# Exploring a minibinder's interface with 3-dehydroquinate dehydratase

The target is 3-dehydroquinate dehydratase from Actinomycetes, and the starting design is an 82-residue minibinder.

Target sequence: MRQSDSEAQLLDWIHQAADAAEPVILNAGGLTHTSVALRDACAELSAPLIEVHISNVHAREEFRRHSYLSPIATGVIVGLGIQGYLLALRYLAEHVGT

Starting binder sequence: DDDDDDDFEIIIDDNGDLEVRFTDGGAYRVFAASDDGYIFRLQLLRGNGRVIVVIIDIDDDPEELAEIIRELLREYRELRRQ

Folding the sequences together gives this model.
């Protein structure tokens, strides 16, 4: 239903990035904890994947510590607010495509 | 005042997609989903022609999404100038 529409869009965008070997900064929201399909799509990425969350998911409830994405991500940034996105962007800009 | 200093604008197209335009003619596509929250993708073109893809799924907080987009574009602009 509604989650499948959003998930299908994310999968399509990840597949496009995989085909183009483009690095990805991803906050997948709740799908981080629920979507094997998203993990499988992300595993096809050949360029770096940076997983970002605004809050520190590891300091919260037990169910938040389970991420389908973190075992395959190049790096994970949590708990640094919006700065997490900016740090990920700067990292990729400095370490990809030189 | 912050808005006056920005060199970009955010436009919603006929499909409901967000587009970001810089005053120098650059543009990026952002896609927004309405029912489950906001999902967008930015393709940030580097000087060497490579793209960095940013995908964010944010629930029901359009002000937080707009702030994230604004800050990402400011940082990206600084990176492009280098």

The binder lays its fifth strand alongside a target strand, with backbone hydrogen bonds from its Val53, Ile55 and Asp57 to the target's Pro23, Ile25 and Asn27. On one side of this pairing, binder Phe31, Ile39, Arg41 and Ile55 meet the target helix carrying Trp13. On the other, the binder's helix rests against target Ile82, Tyr85, Leu86, Leu89 and Arg90.

All structures and binding changes here are computed, with outcomes reflecting how a prediction rates each interface, and nothing is measured. Mutations are always in the binder. Each variant is built on and compared with the reference, the best design so far.

## 1. Leu72Met

Leu72Met leaves predicted binding essentially unchanged. From the binder's helix, methionine reaches the same target residues as leucine: Tyr85, Leu86 and Leu89. The two side chains are hydrophobic and similar in size, which probably explains the tolerance. Binder Arg46 and Ile52 lose touch with target Ala93 at no evident cost. The starting design remains the reference.

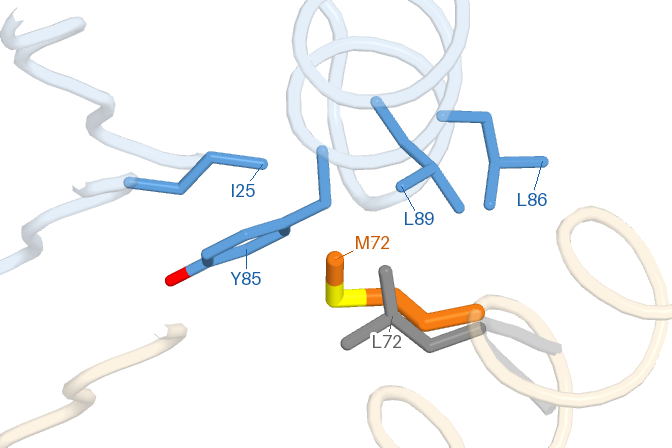
Leu72Met beside target Ile25, Tyr85, Leu86 and Leu89, with the old side chain in gray, the new one in orange and target residues in blue. Only one of the repeated predictions is pictured each time, with dashes for its possible hydrogen bonds; some don't hold up in repeat predictions, and the text doesn't count them.

## 2. Arg41Trp/Val53Phe

Predicted affinity falls with Arg41Trp/Val53Phe. In the binder's fourth strand, Arg41 lies against target Trp13 and hydrogen-bonds to Gln16, whereas tryptophan finds no lasting partner. Phe53 preserves the strand pairing but trades target Glu22 for Gln16, Ala17 and Val24. Binder Ile52 also loses target Leu89. The larger rings may fit poorly, though their effects cannot be separated, and neither is kept.

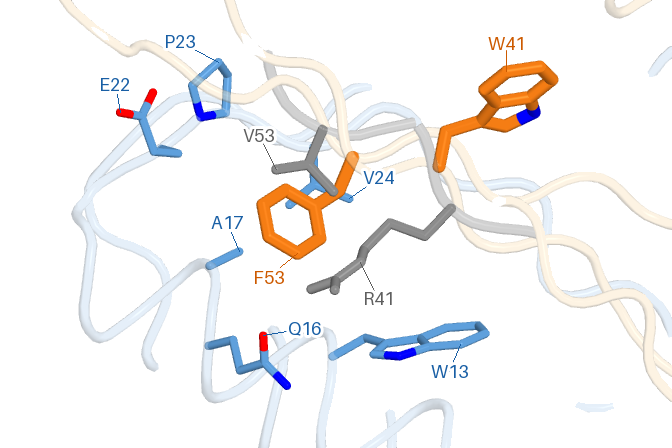
Val53Phe and Arg41Trp with target Trp13, Gln16, Ala17, Glu22 and Val24.

## 3. Ile55Trp/Gln82Asp

The calculation strongly disfavors Ile55Trp/Gln82Asp and cannot place the binder reliably. In the reference, Ile55 sits in the middle of the paired strand, nestled against target Trp13, Ile14 and Leu26, while the binder's terminal Gln82 only grazes target Arg90. Crowding by tryptophan is the likelier cause, but it is not tested alone. Both mutations are dropped.

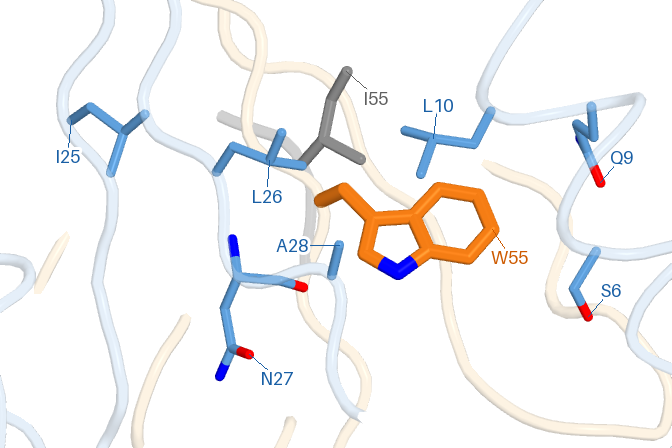
Ile55Trp with target Ser6, Gln9, Leu10, Ile25, Leu26 and Asn27.

## 4. Glu75Ile

With Glu75Ile, predicted binding is reduced. Glutamate at this helix position does two jobs, lying against target Leu86 and Leu89 and forming a salt bridge with Arg90. Isoleucine keeps the leucine contacts but has no charge, and binder Leu79 loses its own contact with that arginine. The salt bridge therefore appears to matter more than extra hydrophobicity, and Glu75 stays.

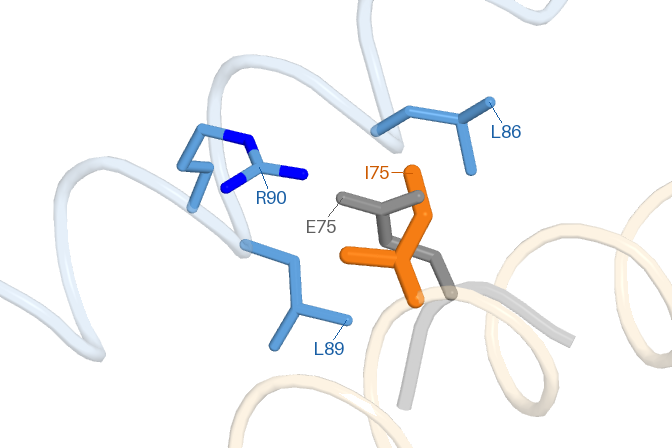
Glu75Ile with target Leu86, Leu89 and Arg90.

## 5. Asp57Tyr/Leu72Ile

Asp57Tyr/Leu72Ile improves predicted binding. In the loop just past the paired strand, Asp57 bonds through its backbone to target Asn27 and touches Ala28. Tyrosine retains both interactions and extends to target Ser6, Leu10 and Leu31. Ile72, meanwhile, keeps target Tyr85 but gives up Leu86 and Leu89.

An aromatic ring covering leucines that aspartate cannot reach is a plausible source of the gain, although the mutations are only tested together. Both enter the new reference.

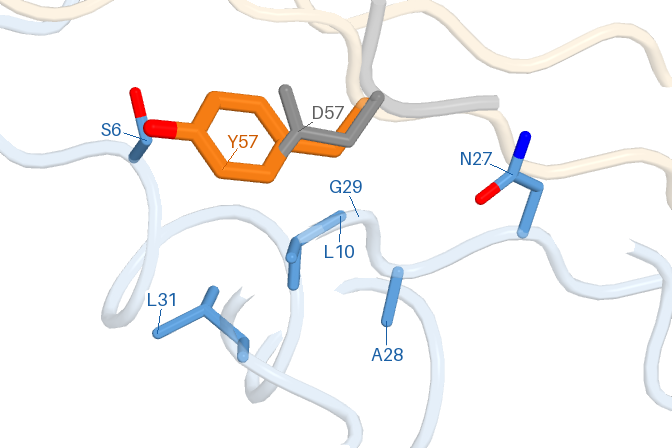
Asp57Tyr with target Ser6, Leu10, Asn27, Ala28 and Leu31.

## 6. Val53Met/Ile68Met/Leu79Met

The triple substitution Val53Met/Ile68Met/Leu79Met lowers predicted affinity. In the binder's helix, Met68 still meets target Ile54, Ile82 and Tyr85, and Met79 still meets Leu89, Arg90 and Ala93. Met53 keeps its backbone bonds but moves from target Glu22 to Trp13 and Ala17.

Valine suits strands well, and three flexible methionines may be costlier to hold in place than the branched residues they replace. No single mutation can be blamed, and the reference stands.

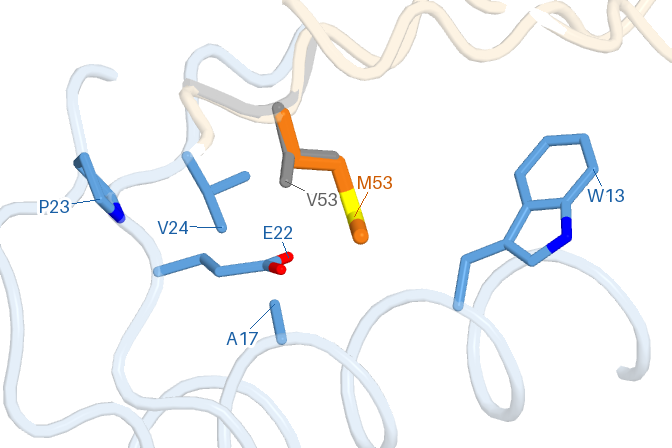
Val53Met with target Trp13, Ala17, Glu22, Pro23 and Val24.

## 7. Asn15Asp/Ile56Val

The calculation shows no clear preference for or against Asn15Asp/Ile56Val. Binder Asn15, in a loop, only brushes target Arg2, and aspartate forms no stable contact despite its complementary charge. In the paired strand, Val56 touches target Tyr85 just as isoleucine does, suggesting that the extra carbon contributes little. Neither mutation is adopted.

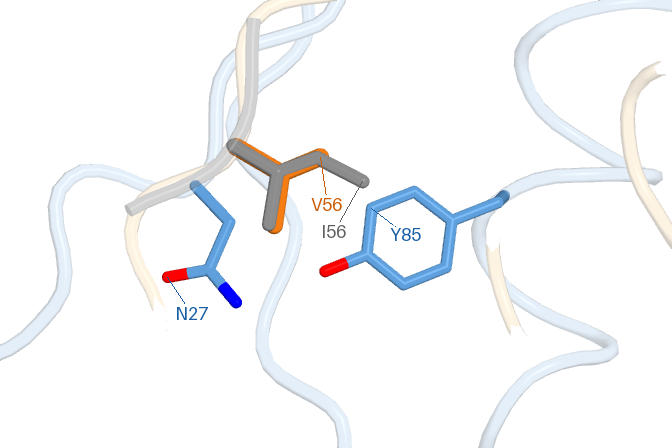
Ile56Val with target Asn27 and Tyr85.

## 8. Arg41Val

Predicted affinity holds steady with Arg41Val. Valine maintains the contact with target Trp13 but cannot hydrogen-bond to Gln16, so that bond seems dispensable. Its loss alone is thus unlikely to explain variant 2, where residue 41 also leaves Trp13 and residue 53 grows. The reference keeps Arg41.

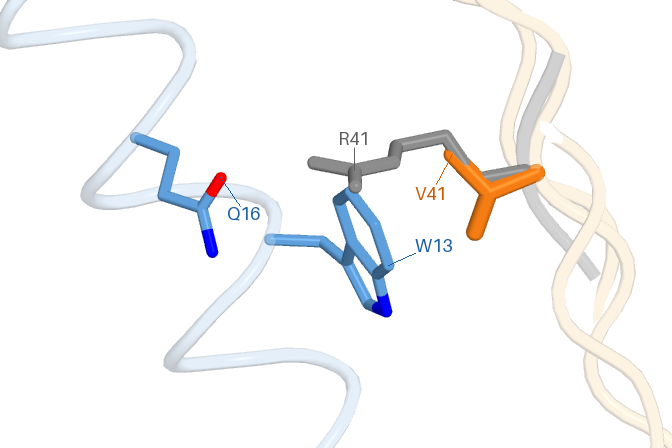
Arg41Val with target Trp13 and Gln16.

## 9. Ser34Pro/Val51Ile/Leu79Ile

Ser34Pro/Val51Ile/Leu79Ile makes no appreciable difference to predicted binding. Proline removes a hydrogen bond between a binder loop and target Ser6. The conservative changes preserve their contacts, with Ile51 in the fifth strand against target Glu22 and Ile79 against Leu89, Arg90 and Ala93. The loop's bond may add little, unless opposing effects cancel. None of the three is retained.

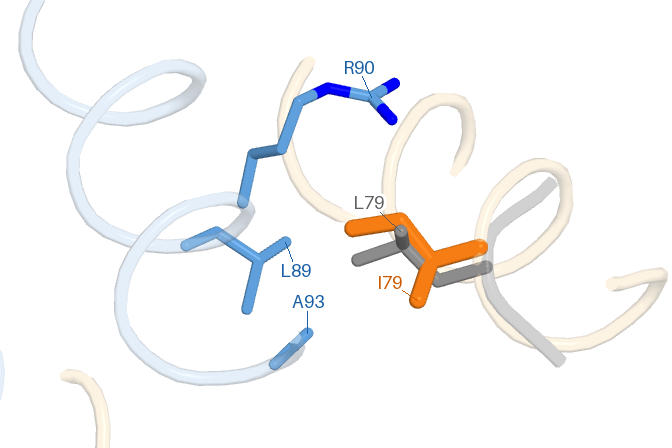
Leu79Ile, one of this variant's mutations, with target Leu89, Arg90 and Ala93.

## 10. Leu79Ile

On its own, Leu79Ile also leaves predicted binding unchanged. Near the end of the binder's helix, either isomer covers target Leu89, Arg90 and Ala93, so the position of the branch seems unimportant. This also suggests that Ile79 hides no large effect in variant 9. Leucine stays.

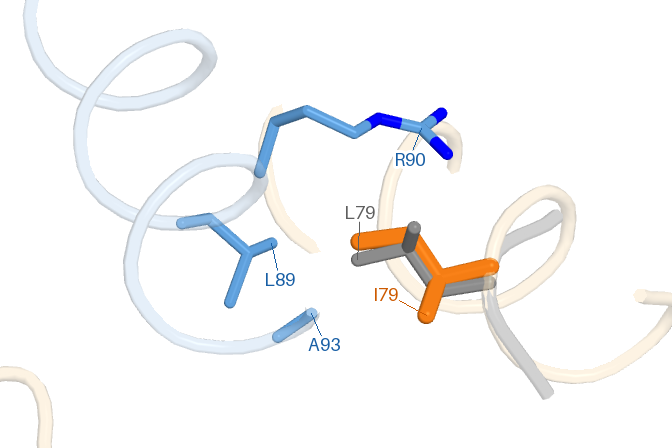
Leu79Ile alone, with target Leu89, Arg90 and Ala93.

## 11. Leu44Ala/Glu64Arg

Predicted affinity falls sharply for Leu44Ala/Glu64Arg. Leu44 reaches from the binder's fourth strand to target Leu89, and alanine is too short to do so. At helix position 64, arginine only skims target Ile54, as glutamate does. Binder Ile39 also loses target Leu10. A gap in the hydrophobic packing is a reasonable explanation, but the charge reversal could contribute too. The reference is unaltered.

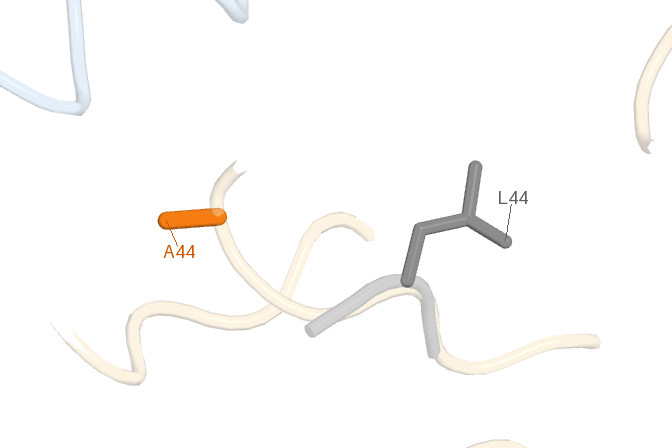
Leu44Ala, with the old binder laid onto the new pose and no target residue close enough to be drawn.

## 12. Ile39Pro/Val51Ala/Ile55Leu

Ile39Pro/Val51Ala/Ile55Leu is favored by the calculation. Leu55 keeps the strand pairing and the contacts with target Trp13 and Ile14, and exchanges Leu26 for Leu10 and Val24. In its loop, Pro39 releases target Leu10 while staying against Ser6, Gln9 and Trp13. Ala51 replaces packing against target Glu22 with a backbone hydrogen bond to it, and binder Arg46 shifts from target Ala93 toward Val96 and Gly97.

Leucine may fit the hydrophobic pocket better without adding bulk, and proline may stiffen the loop. The gain belongs to the set, and all three mutations pass into the reference.

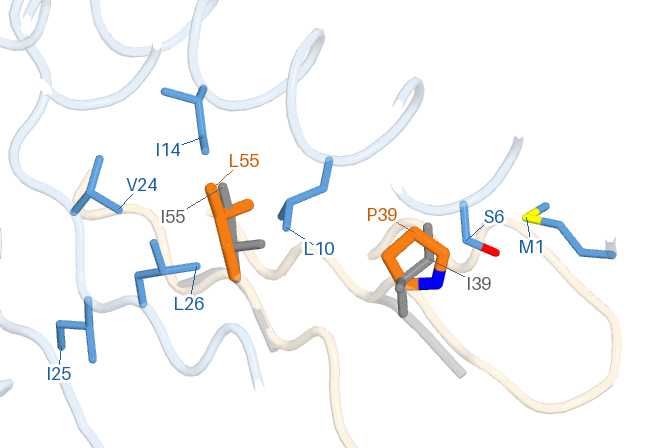
Ile55Leu and Ile39Pro with target Ser6, Leu10, Ile14, Val24 and Leu26.

## 13. Ile52His/Val53Tyr/Leu79Trp

Predicted binding is greatly reduced by Ile52His/Val53Tyr/Leu79Trp, and no dependable binding arrangement emerges. In the reference, Ile52 lies among target Leu89, Leu92 and Val96, a nonpolar setting that probably suits histidine poorly. Tyrosine enlarges the strand residue next to target Glu22, and tryptophan enlarges the helix residue over Leu89, Arg90 and Ala93. Any of these could disrupt the fit, and all are discarded.

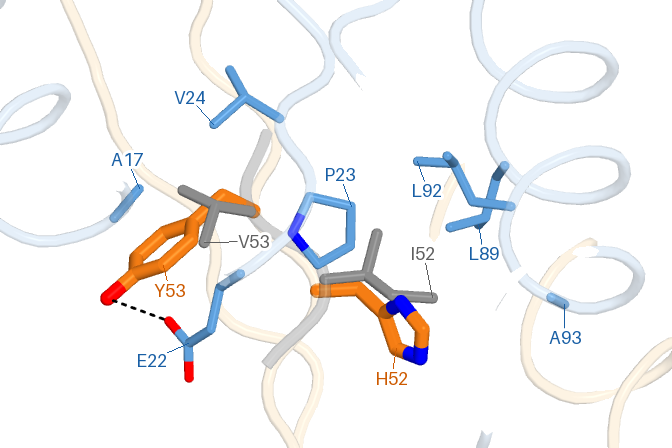
Val53Tyr and Ile52His with target Ala17, Glu22, Val24, Leu89 and Leu92.

## 14. Phe40Val/Val54Arg

Phe40Val/Val54Arg causes a steep fall in predicted affinity, leaving the binder's placement uncertain. Val54 in the paired strand normally rests on target Ile25 and Tyr85, where a long, charged arginine would probably be hard to bury. Phe40, in the fourth strand, has only marginal contact with target Trp13, but shrinking it could disturb the binder's own packing. Neither mutation is carried forward.

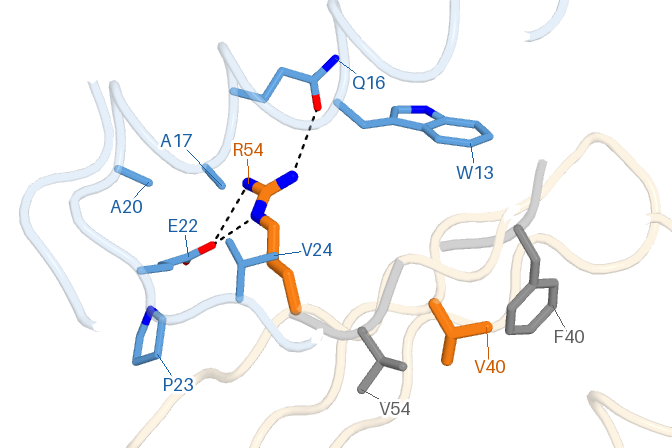
Val54Arg and Phe40Val with target Trp13, Gln16, Ala17, Pro23 and Val24.

## 15. Tyr28Val

Predicted affinity rises with Tyr28Val. Neither side chain at this position in the binder's third strand makes a sustained contact with the target, so the contacts do not explain the gain. An indirect effect on the binder's sheet is possible, since valine favors strands. This variant becomes the reference.

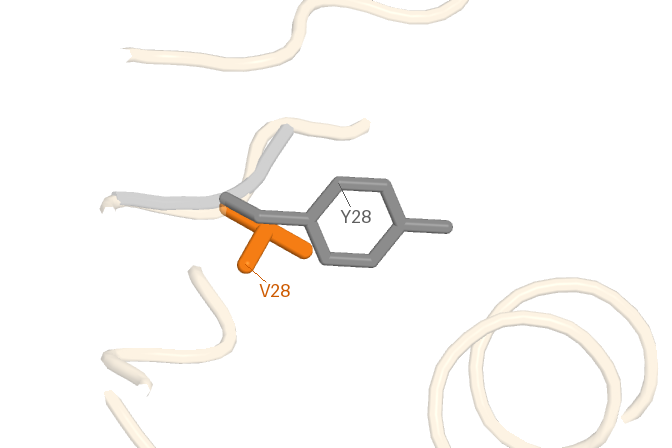
Tyr28Val, with no target residue close enough to be drawn.

## 16. Gly26Ile/Phe31Glu/Glu64Phe

Gly26Ile/Phe31Glu/Glu64Phe is heavily disfavored by the calculation, and the binder shifts on the target. In the third strand, position 26 stays clear of the target, while Glu31 puts a charge where phenylalanine meets target Trp13. Phe64 settles against target Ile54, Ile82 and Tyr85, whereas glutamate scarcely reaches Ile82. However, binder Leu44 and Ile52 both lose target Leu89.

The new contacts apparently fail to compensate for the disturbed packing, though which mutation drives the shift is unresolved. The reference is retained.

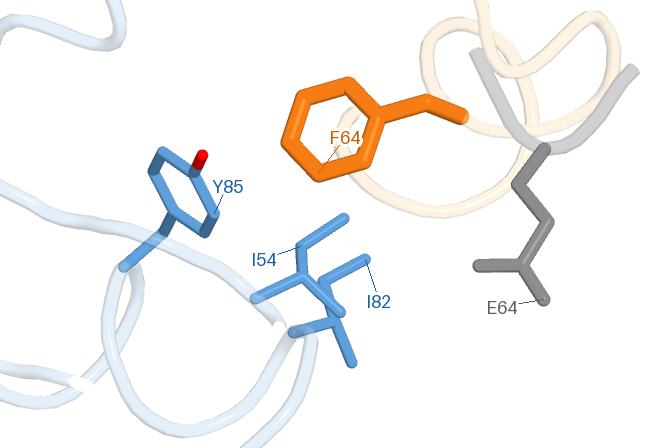
Glu64Phe with target Ile54, Ile82 and Tyr85.

## The final design

The best design is variant 15, which combines Tyr28Val/Ile39Pro/Val51Ala/Ile55Leu/Asp57Tyr/Leu72Ile. Its modelled interface is confident, and its predicted binding is much improved over the start.

Final binder sequence: DDDDDDDFEIIIDDNGDLEVRFTDGGAVRVFAASDDGYPFRLQLLRGNGRAIVVLIYIDDDPEELAEIIREILREYRELRRQ

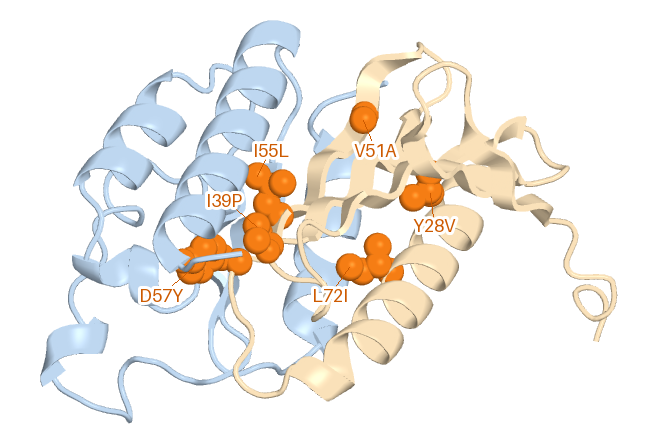
The whole final complex, with the target in pale blue, the binder in pale orange and the side chains that differ from the start as orange spheres.

## What this target wants from a binder

The predictions favor a strand paired with target Pro23, Ile25 and Asn27, flanked by closely fitting hydrophobic side chains. On one flank, the best design places Leu55 against target Leu10, Trp13 and Ile14, with Phe31 and Pro39 also covering Trp13 and Tyr57 extending to Leu10 and Leu31. On the other, binder Leu44, Ile52 and Leu79 gather around target Leu89, while Val54, Ile56, Ile68 and Ile72 surround Tyr85.

Single mutations give the clearest guidance. The calculation prefers glutamate to isoleucine at binder position 75, opposite target Arg90, and valine to tyrosine at 28. It tolerates valine at 41, methionine at 72 and isoleucine at 79.

The cautions from combined mutations are less certain. Every variant that enlarges binder Val53 is disfavored, as are both that replace Glu64. The predictions also argue against tryptophan at 55, polar or charged residues at 31, 52 and 54, and shortening Leu44. Overall, they favor moderately sized nonpolar residues along the paired strand, an aromatic ring just beyond its end, and a negative charge facing target Arg90.